Engineer: The target is glutaredoxin from a Spirochaetota bacterium: MEQSTFDINEITYYKSKICPKCIPASRFLKKLKEDYPGVKVNEVEILFHMKVVKEAGIHSIPVIEAAGKRFYKAPTREEFLPLIGIKA

The starting nanobody, numbered sequentially, is: EVQLQESGGGLVQAGGSLRLSCAASGSSISFYNVGWYRQAPGKQREVVAVISRVGVTSYVDSVKGRFTISRDNAKNTVYLQMNSLKPEDTAVYYCNVLEGYFGPGGEWGKGTLVTVSS

Modelled complex:
């Protein structure tokens, strides 16, 4: 999916507060939002949204999703930024 | 195989408090993440609070600041302290163990009825 530098794709992040494996993914996204204030992350606490989670086909967490691609751990910035239309 | 029994429900006026208990037998509750759920008449059962094996808690937004989930592994019991109760909290409350993070893993008990009058 091609986007101009003025359009940032939405990020969806499936996680849980009680999931230790989610900590590195949460840290990646926190730092990303600090460095790129226009980034929007739709966080889904799966404990309280199980219908949406099942319909999305989520079977493990964490999941970071952008531009139709899913990451099951913190991605590198090199692989992630182009997906959300950031030319830093 | 862990069995869970709910107790502590009753009739309370709005603004009141109740403490629910989830007593475990057959196995130690320390092995499990545990959730409290509720089911109002005509509605689906929904999770309201979860506590992990190590004591990390999470709450649905509608009860944050009013409900506190806790565990006492020595007594093999999980609690739900419900303060500032509202008529909307009226429901049968259930506890269950979680299968990982993706929902209830055990059999449901009979629950304990909480009725909040205005």
């Amino acid at each position: 999916m091609e986007q101009s530098t003025f359009d940032i794709n939405e990020i969806t992040y499936y996680k849980s507060k009680i999931c230790p494996k989610c900590i590195p993914a949460s840290r990646f996204l926190k730092k990303l939002k600090e460095d790129y204030p226009g980034v929007k992350v739709n966080e889904v606490e799966i404990l309280f949204h199980m219908k949406v989670v099942k319909e999305a086909g989520i079977h493990s967490i964490p999941v970071i999703e952008a531009a139709g691609k899913r990451f099951y751990k913190a991605p590198t910035r090199e692989e992630f930024l182009p997906l959300i239309g950031i030319k830093a | 195989e862990v069995q869970l029994q709910e107790s502590g429900g009753g009739l309370v006026q709005a603004g009141g408090s109740l403490r629910l208990s989830c007593a475990a037998s057959g196995s130690s509750i320390s092995f499990y993440n545990v959730g409290w759920y509720r089911q109002a008449p005509g509605k689906q059962r929904e999770v309201v609070a979860v506590i992990s094996r190590v004591g990390v808690t999470s709450y649905v937004d509608s009860v944050k600041g009013r409900f506190t989930i806790s565990r006492d592994n020595a007594k093999n019991t999980v609690y739900l302290q419900m303060n500032s109760l509202k008529p909307e909290d009226t429901a049968v409350y259930y506890c269950n163990v979680l299968e990982g993070y993706f929902g209830p893993g055990g059999e449901w008990g009979k629950g304990t009825l909480v009725t909040v009058s205005s």

Analyst: All structures and outcomes here are computed predictions, untested by experiment.

Engineer: What do V56W and F102M do to the binder?

Analyst: The variant ranks worse. In CDR3, F102 packs against target I46, M50, V53 and I58 through I61; methionine keeps only M50 and H59. In CDR2, W56 trades target K17 for P20 and I23, and binder T57 loses its backbone hydrogen bond to K17. Either replacement could be responsible.

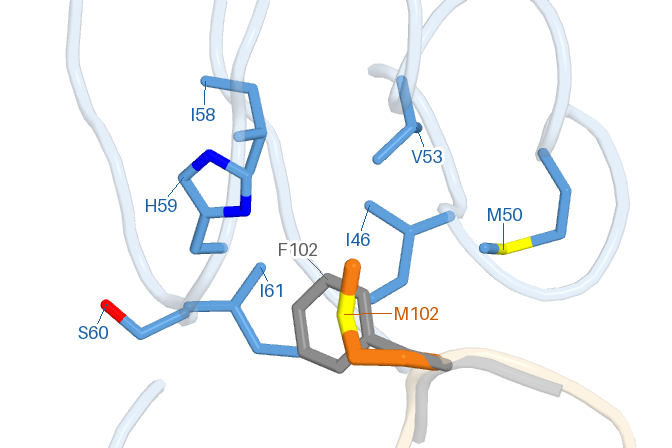
F102M, with the old side chain gray, the new orange, and target residues including I46, M50 and H59 blue. In every panel, a dashed line is a polar contact in that particular model; only those that persist from model to model count as bonds in the text.

Engineer: And Y101M with F102I?

Analyst: That is a large predicted loss. Binder Y101 originally meets target I18, C19, I46 and I61. With both CDR3 rings gone, the nanobody cannot be placed reliably, suggesting they help anchor it.

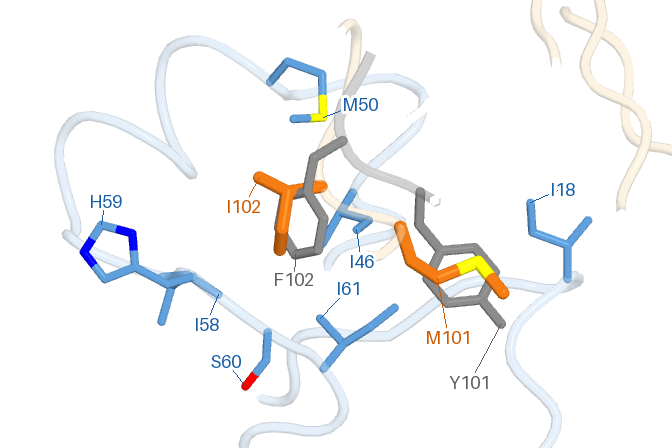
Y101M and F102I with target I18, I46 and I61.

Engineer: How about V56I with Y101D?

Analyst: It ranks far worse. Binder I56 only grazes target K17 and I18, where valine packed, and D101 merely brushes target I46. A short, charged side chain probably suits this hydrophobic patch poorly, though its effect is not isolated.

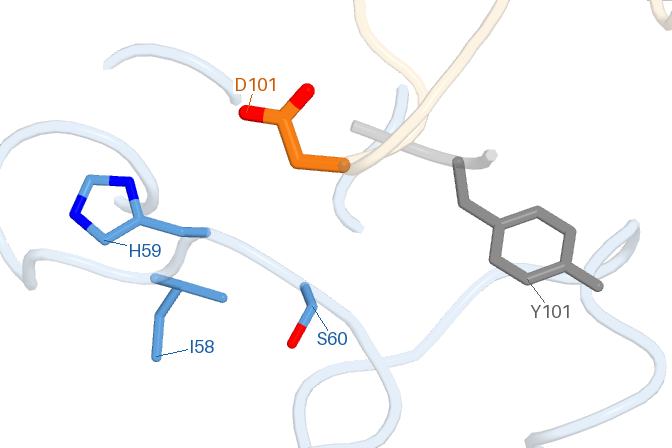
Y101D near target I58, H59 and S60, with the old binder laid onto the new pose.

Engineer: What about Y101N and F102W?

Analyst: They rank worse. Binder W102 takes over the tyrosine's target partners but abandons most of phenylalanine's, while N101 scarcely reaches target M50. One ring apparently cannot do the work of two.

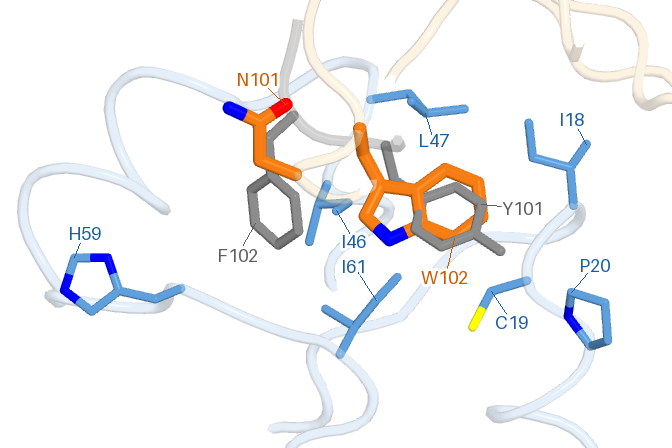
Y101N and F102W with target I18, C19, I46 and I61.

Engineer: And S58L alone?

Analyst: A predicted gain, so this variant displaces the start as the incumbent. In CDR2, serine contacts target K17 and F48; leucine adds E45 and L47, plausibly by offering more nonpolar surface. Binder V50 also gains target I18, and binder Y101 exchanges target I46 for P20.

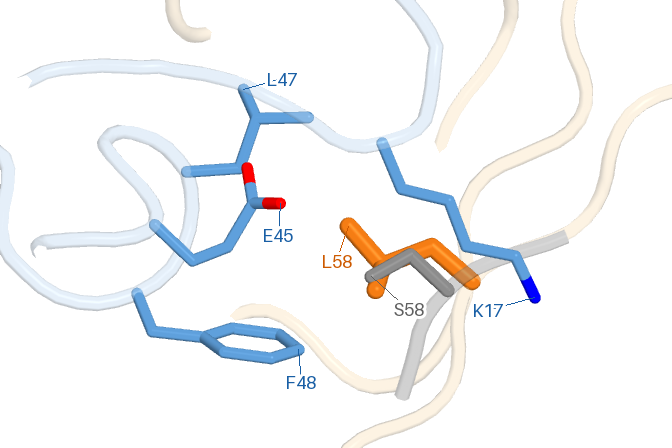
S58L among target K17, E45, L47 and F48.

Engineer: What does N33A do?

Analyst: It ranks worse than the incumbent. This CDR1 asparagine rests against target I18, which alanine hardly reaches, and the new contacts of binder V50 and Y101 disappear. The longer side chain may help seat I18.

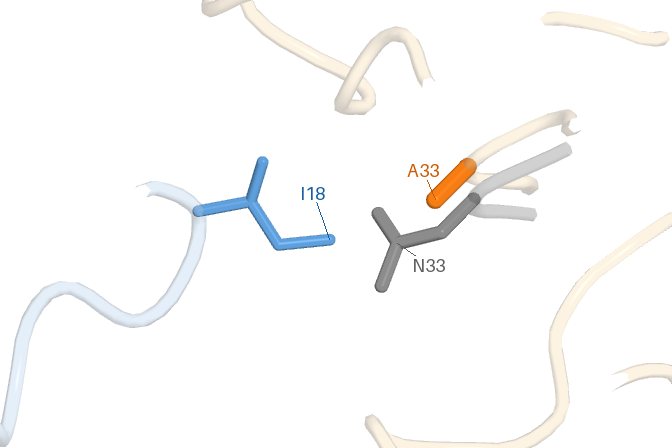
N33A beside target I18.

Engineer: How does S52R fare?

Analyst: The predicted loss is large. The CDR2 serine lies against target I18, and with arginine no dependable pose emerges. There may be too little room for a long, charged residue.

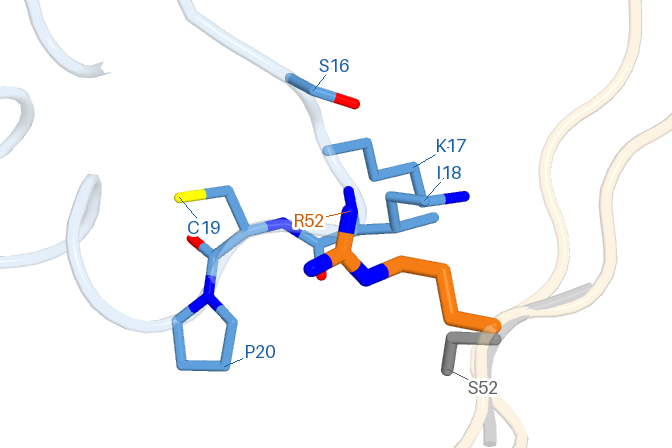
S52R near target K17, I18 and C19, with the variant laid onto the earlier design's pose.

Engineer: Y59F together with L98G?

Analyst: That pair ranks worse. Either ring at CDR2 position 59 only skims target F48, but glycine in CDR3 removes leucine's packing against target L47, the likelier cause. Target M50 also passes from binder F102 to P104.

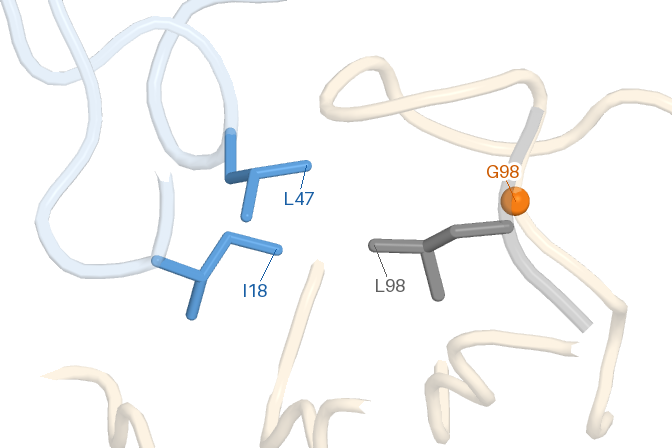
L98G with target I18 and L47.

Engineer: What about F102I by itself?

Analyst: It brings a predicted loss. Isoleucine keeps target S60 and I61 but gives up I46, M50, V53 and H59. Hydrophobicity seems insufficient without the ring's reach.

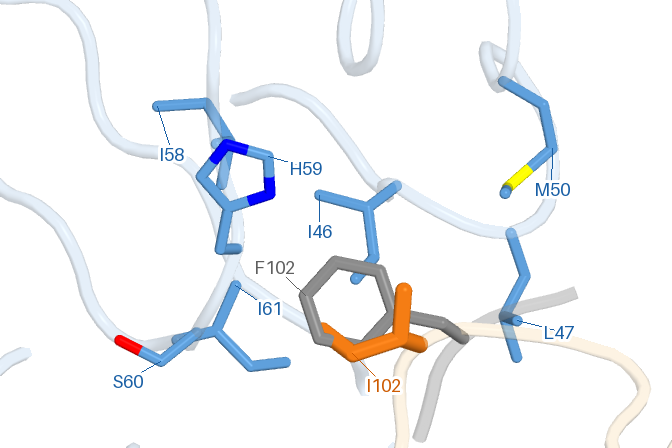
F102I with target I46, M50, S60 and I61.

Engineer: And S52N with L98F?

Analyst: This variant ranks better and becomes the incumbent. Binder N52 adds a hydrogen bond to the backbone of target I18, while F98 keeps target L47 and also reaches I18. Binder N33 and V56 lose their I18 contacts, but the amide, the broader ring or both may more than compensate.

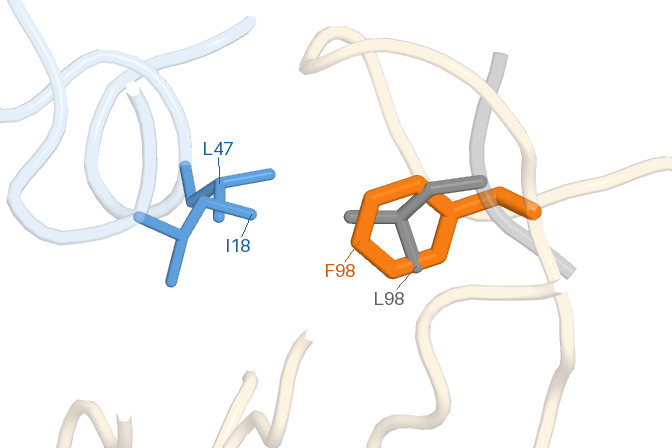
L98F beside target I18 and L47.

Engineer: How do V56I and G105K compare?

Analyst: They rank worse. Binder I56 adds target I18 to K17, CDR3 position 105 has no stable contact either way, and binder Y101 loses target P20. These contacts do not clearly explain the result.

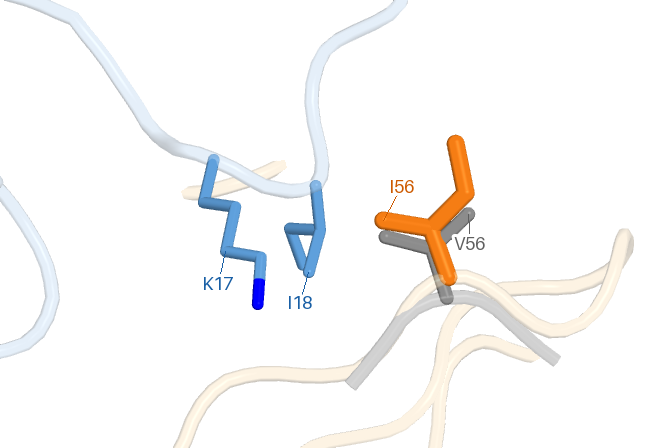
V56I beside target K17 and I18.

Engineer: G100R with Y101F?

Analyst: A large predicted loss follows. In CDR3, G100 lightly touches target I18, whereas arginine finds no lasting partner. The ring at binder 101 leaves target I18, C19 and P20 for I46 and I58 through S60, keeping I61, which suggests a rearranged loop.

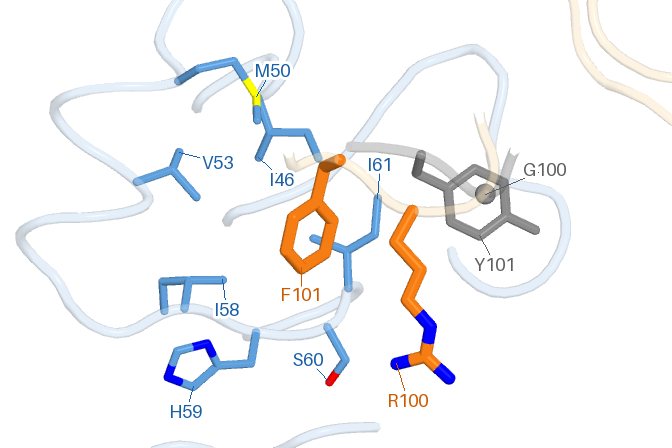
G100R and Y101F with target I46, I58, H59 and I61.

Engineer: And G100N with Y101W?

Analyst: This also ranks far worse. Tryptophan retains all the tyrosine's partners, and asparagine loses only a glancing touch on target I18, so contacts explain little. The loop might need glycine's backbone freedom.

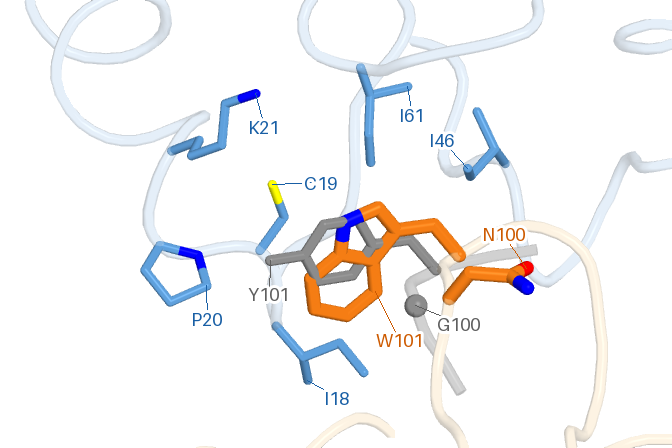
G100N and Y101W with target I18, C19, P20 and I61.

Engineer: What happens with F98W and F102V?

Analyst: The variant ranks far worse. Binder W98 holds target L47 but loses I18, and V102 sheds target M50, V53, I58 and I61. Tryptophan may be too bulky, valine too short, or both; new contacts elsewhere with target K21 and M50 do not make up for it.

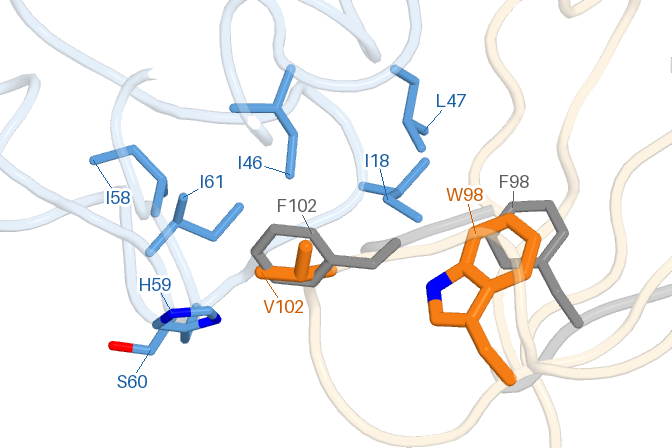
F98W and F102V with target I18, I46, L47 and I61.

Engineer: L58F plus Y101T?

Analyst: Together they give a large predicted loss. No trustworthy pose remains, so new contacts are unknown. Phenylalanine might crowd leucine's site, or threonine might leave the tyrosine's patch uncovered.

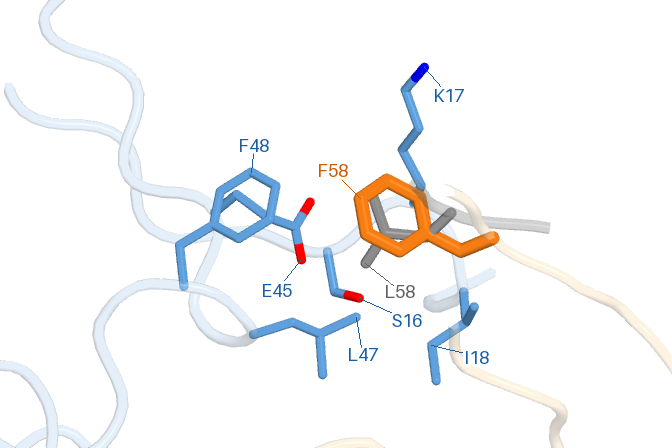
L58F with target K17, E45, L47 and F48.

Engineer: How about T57W and L58Y?

Analyst: They rank far worse. In the incumbent, both CDR2 residues engage target K17, threonine through a backbone hydrogen bond. The variant's placement is uncertain, perhaps because two adjacent rings do not fit there.

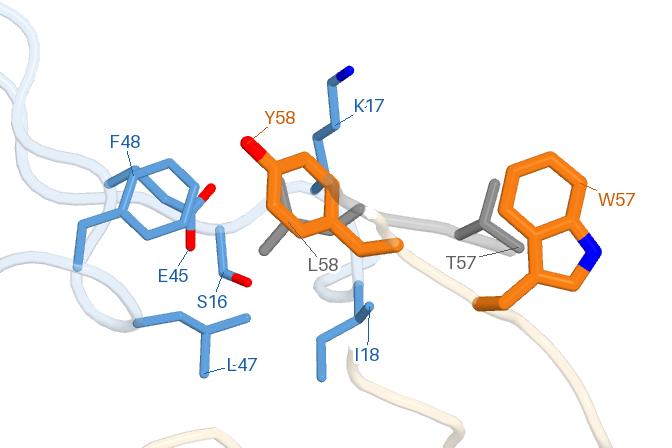
T57W and L58Y with target K17, E45, L47 and F48.

Engineer: What about Y101F with P104R?

Analyst: That is a predicted gain, and both replacements join the incumbent. Lacking the hydroxyl, binder F101 keeps target I18, C19 and I61, drops P20, and adds S16, I46 and L47. Binder V56 regains target I18. CDR3 position 104 makes no persistent contact before or after, though replacing proline could reshape the loop, so neither replacement gets sole credit. The earlier loss with Y101F probably reflects its pairing with G100R.

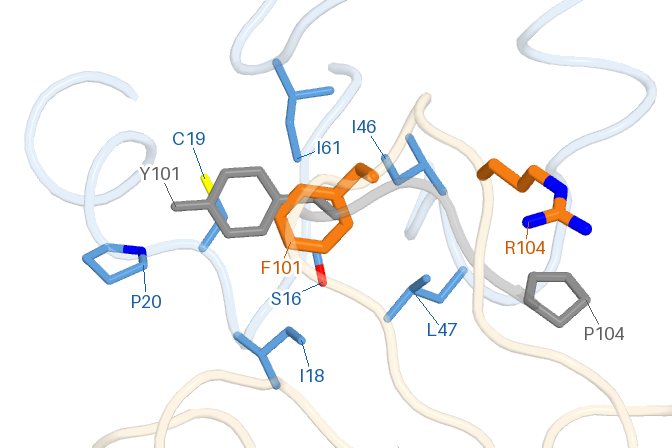
Y101F and P104R with target S16, I18, I46 and L47.

Engineer: And F102L?

Analyst: It ranks worse. Leucine preserves every partner except target I61. As with isoleucine, an aliphatic side chain seems to cover this surface less well than the flat ring.

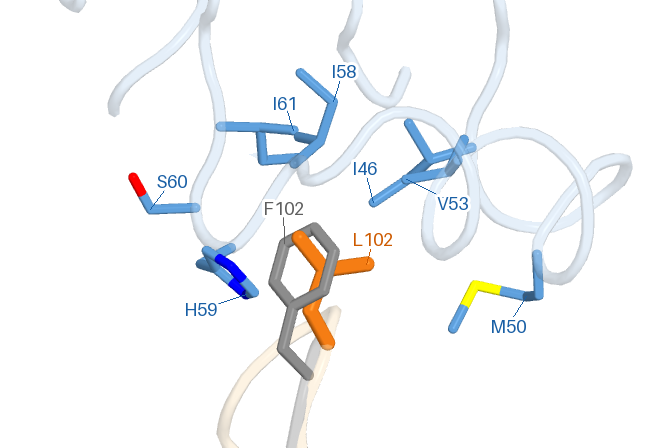
F102L with target I46, M50, H59 and I61.

Engineer: Which design is best overall?

Analyst: The incumbent carrying S52N, S58L, L98F, Y101F and P104R, which ranks far better than the start and has a confidently predicted interface: EVQLQESGGGLVQAGGSLRLSCAASGSSISFYNVGWYRQAPGKQREVVAVINRVGVTLYVDSVKGRFTISRDNAKNTVYLQMNSLKPEDTAVYYCNVFEGFFGRGGEWGKGTLVTVSS

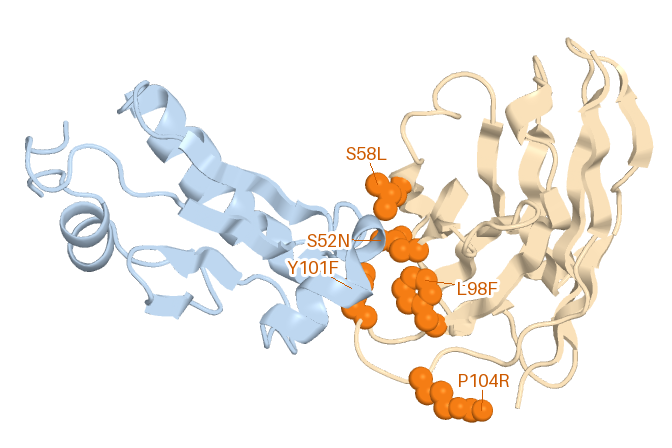
The final complex, with the target pale blue, the binder pale orange and side chains that differ from the start as orange spheres.

Engineer: What does this target want from a binder?

Analyst: The predictions favor hydrophobic coverage by three CDR3 phenylalanines. Binder F98 bridges target I18 and L47, F101 sits among target I18, C19, I46 and I61, and F102 stretches from target I46, M50 and V53 to the I58 through I61 loop. Single replacements support F102 directly; the other two arrive in pairs.

In CDR2, they favor leucine at 58 against target K17, E45, L47 and F48, and possibly a compact hydrogen-bonding residue at 52. Binder T57 keeps its backbone bond to target K17, binder N33 supports target I18, and framework V47 and V60 cover target F48.

They disfavor arginine at binder 52, alanine at 33 and aliphatic residues at 102. Paired replacements also caution against losing the ring at 101, replacing G100, putting glycine or tryptophan at 98, and adding aromatic bulk at 56 through 58.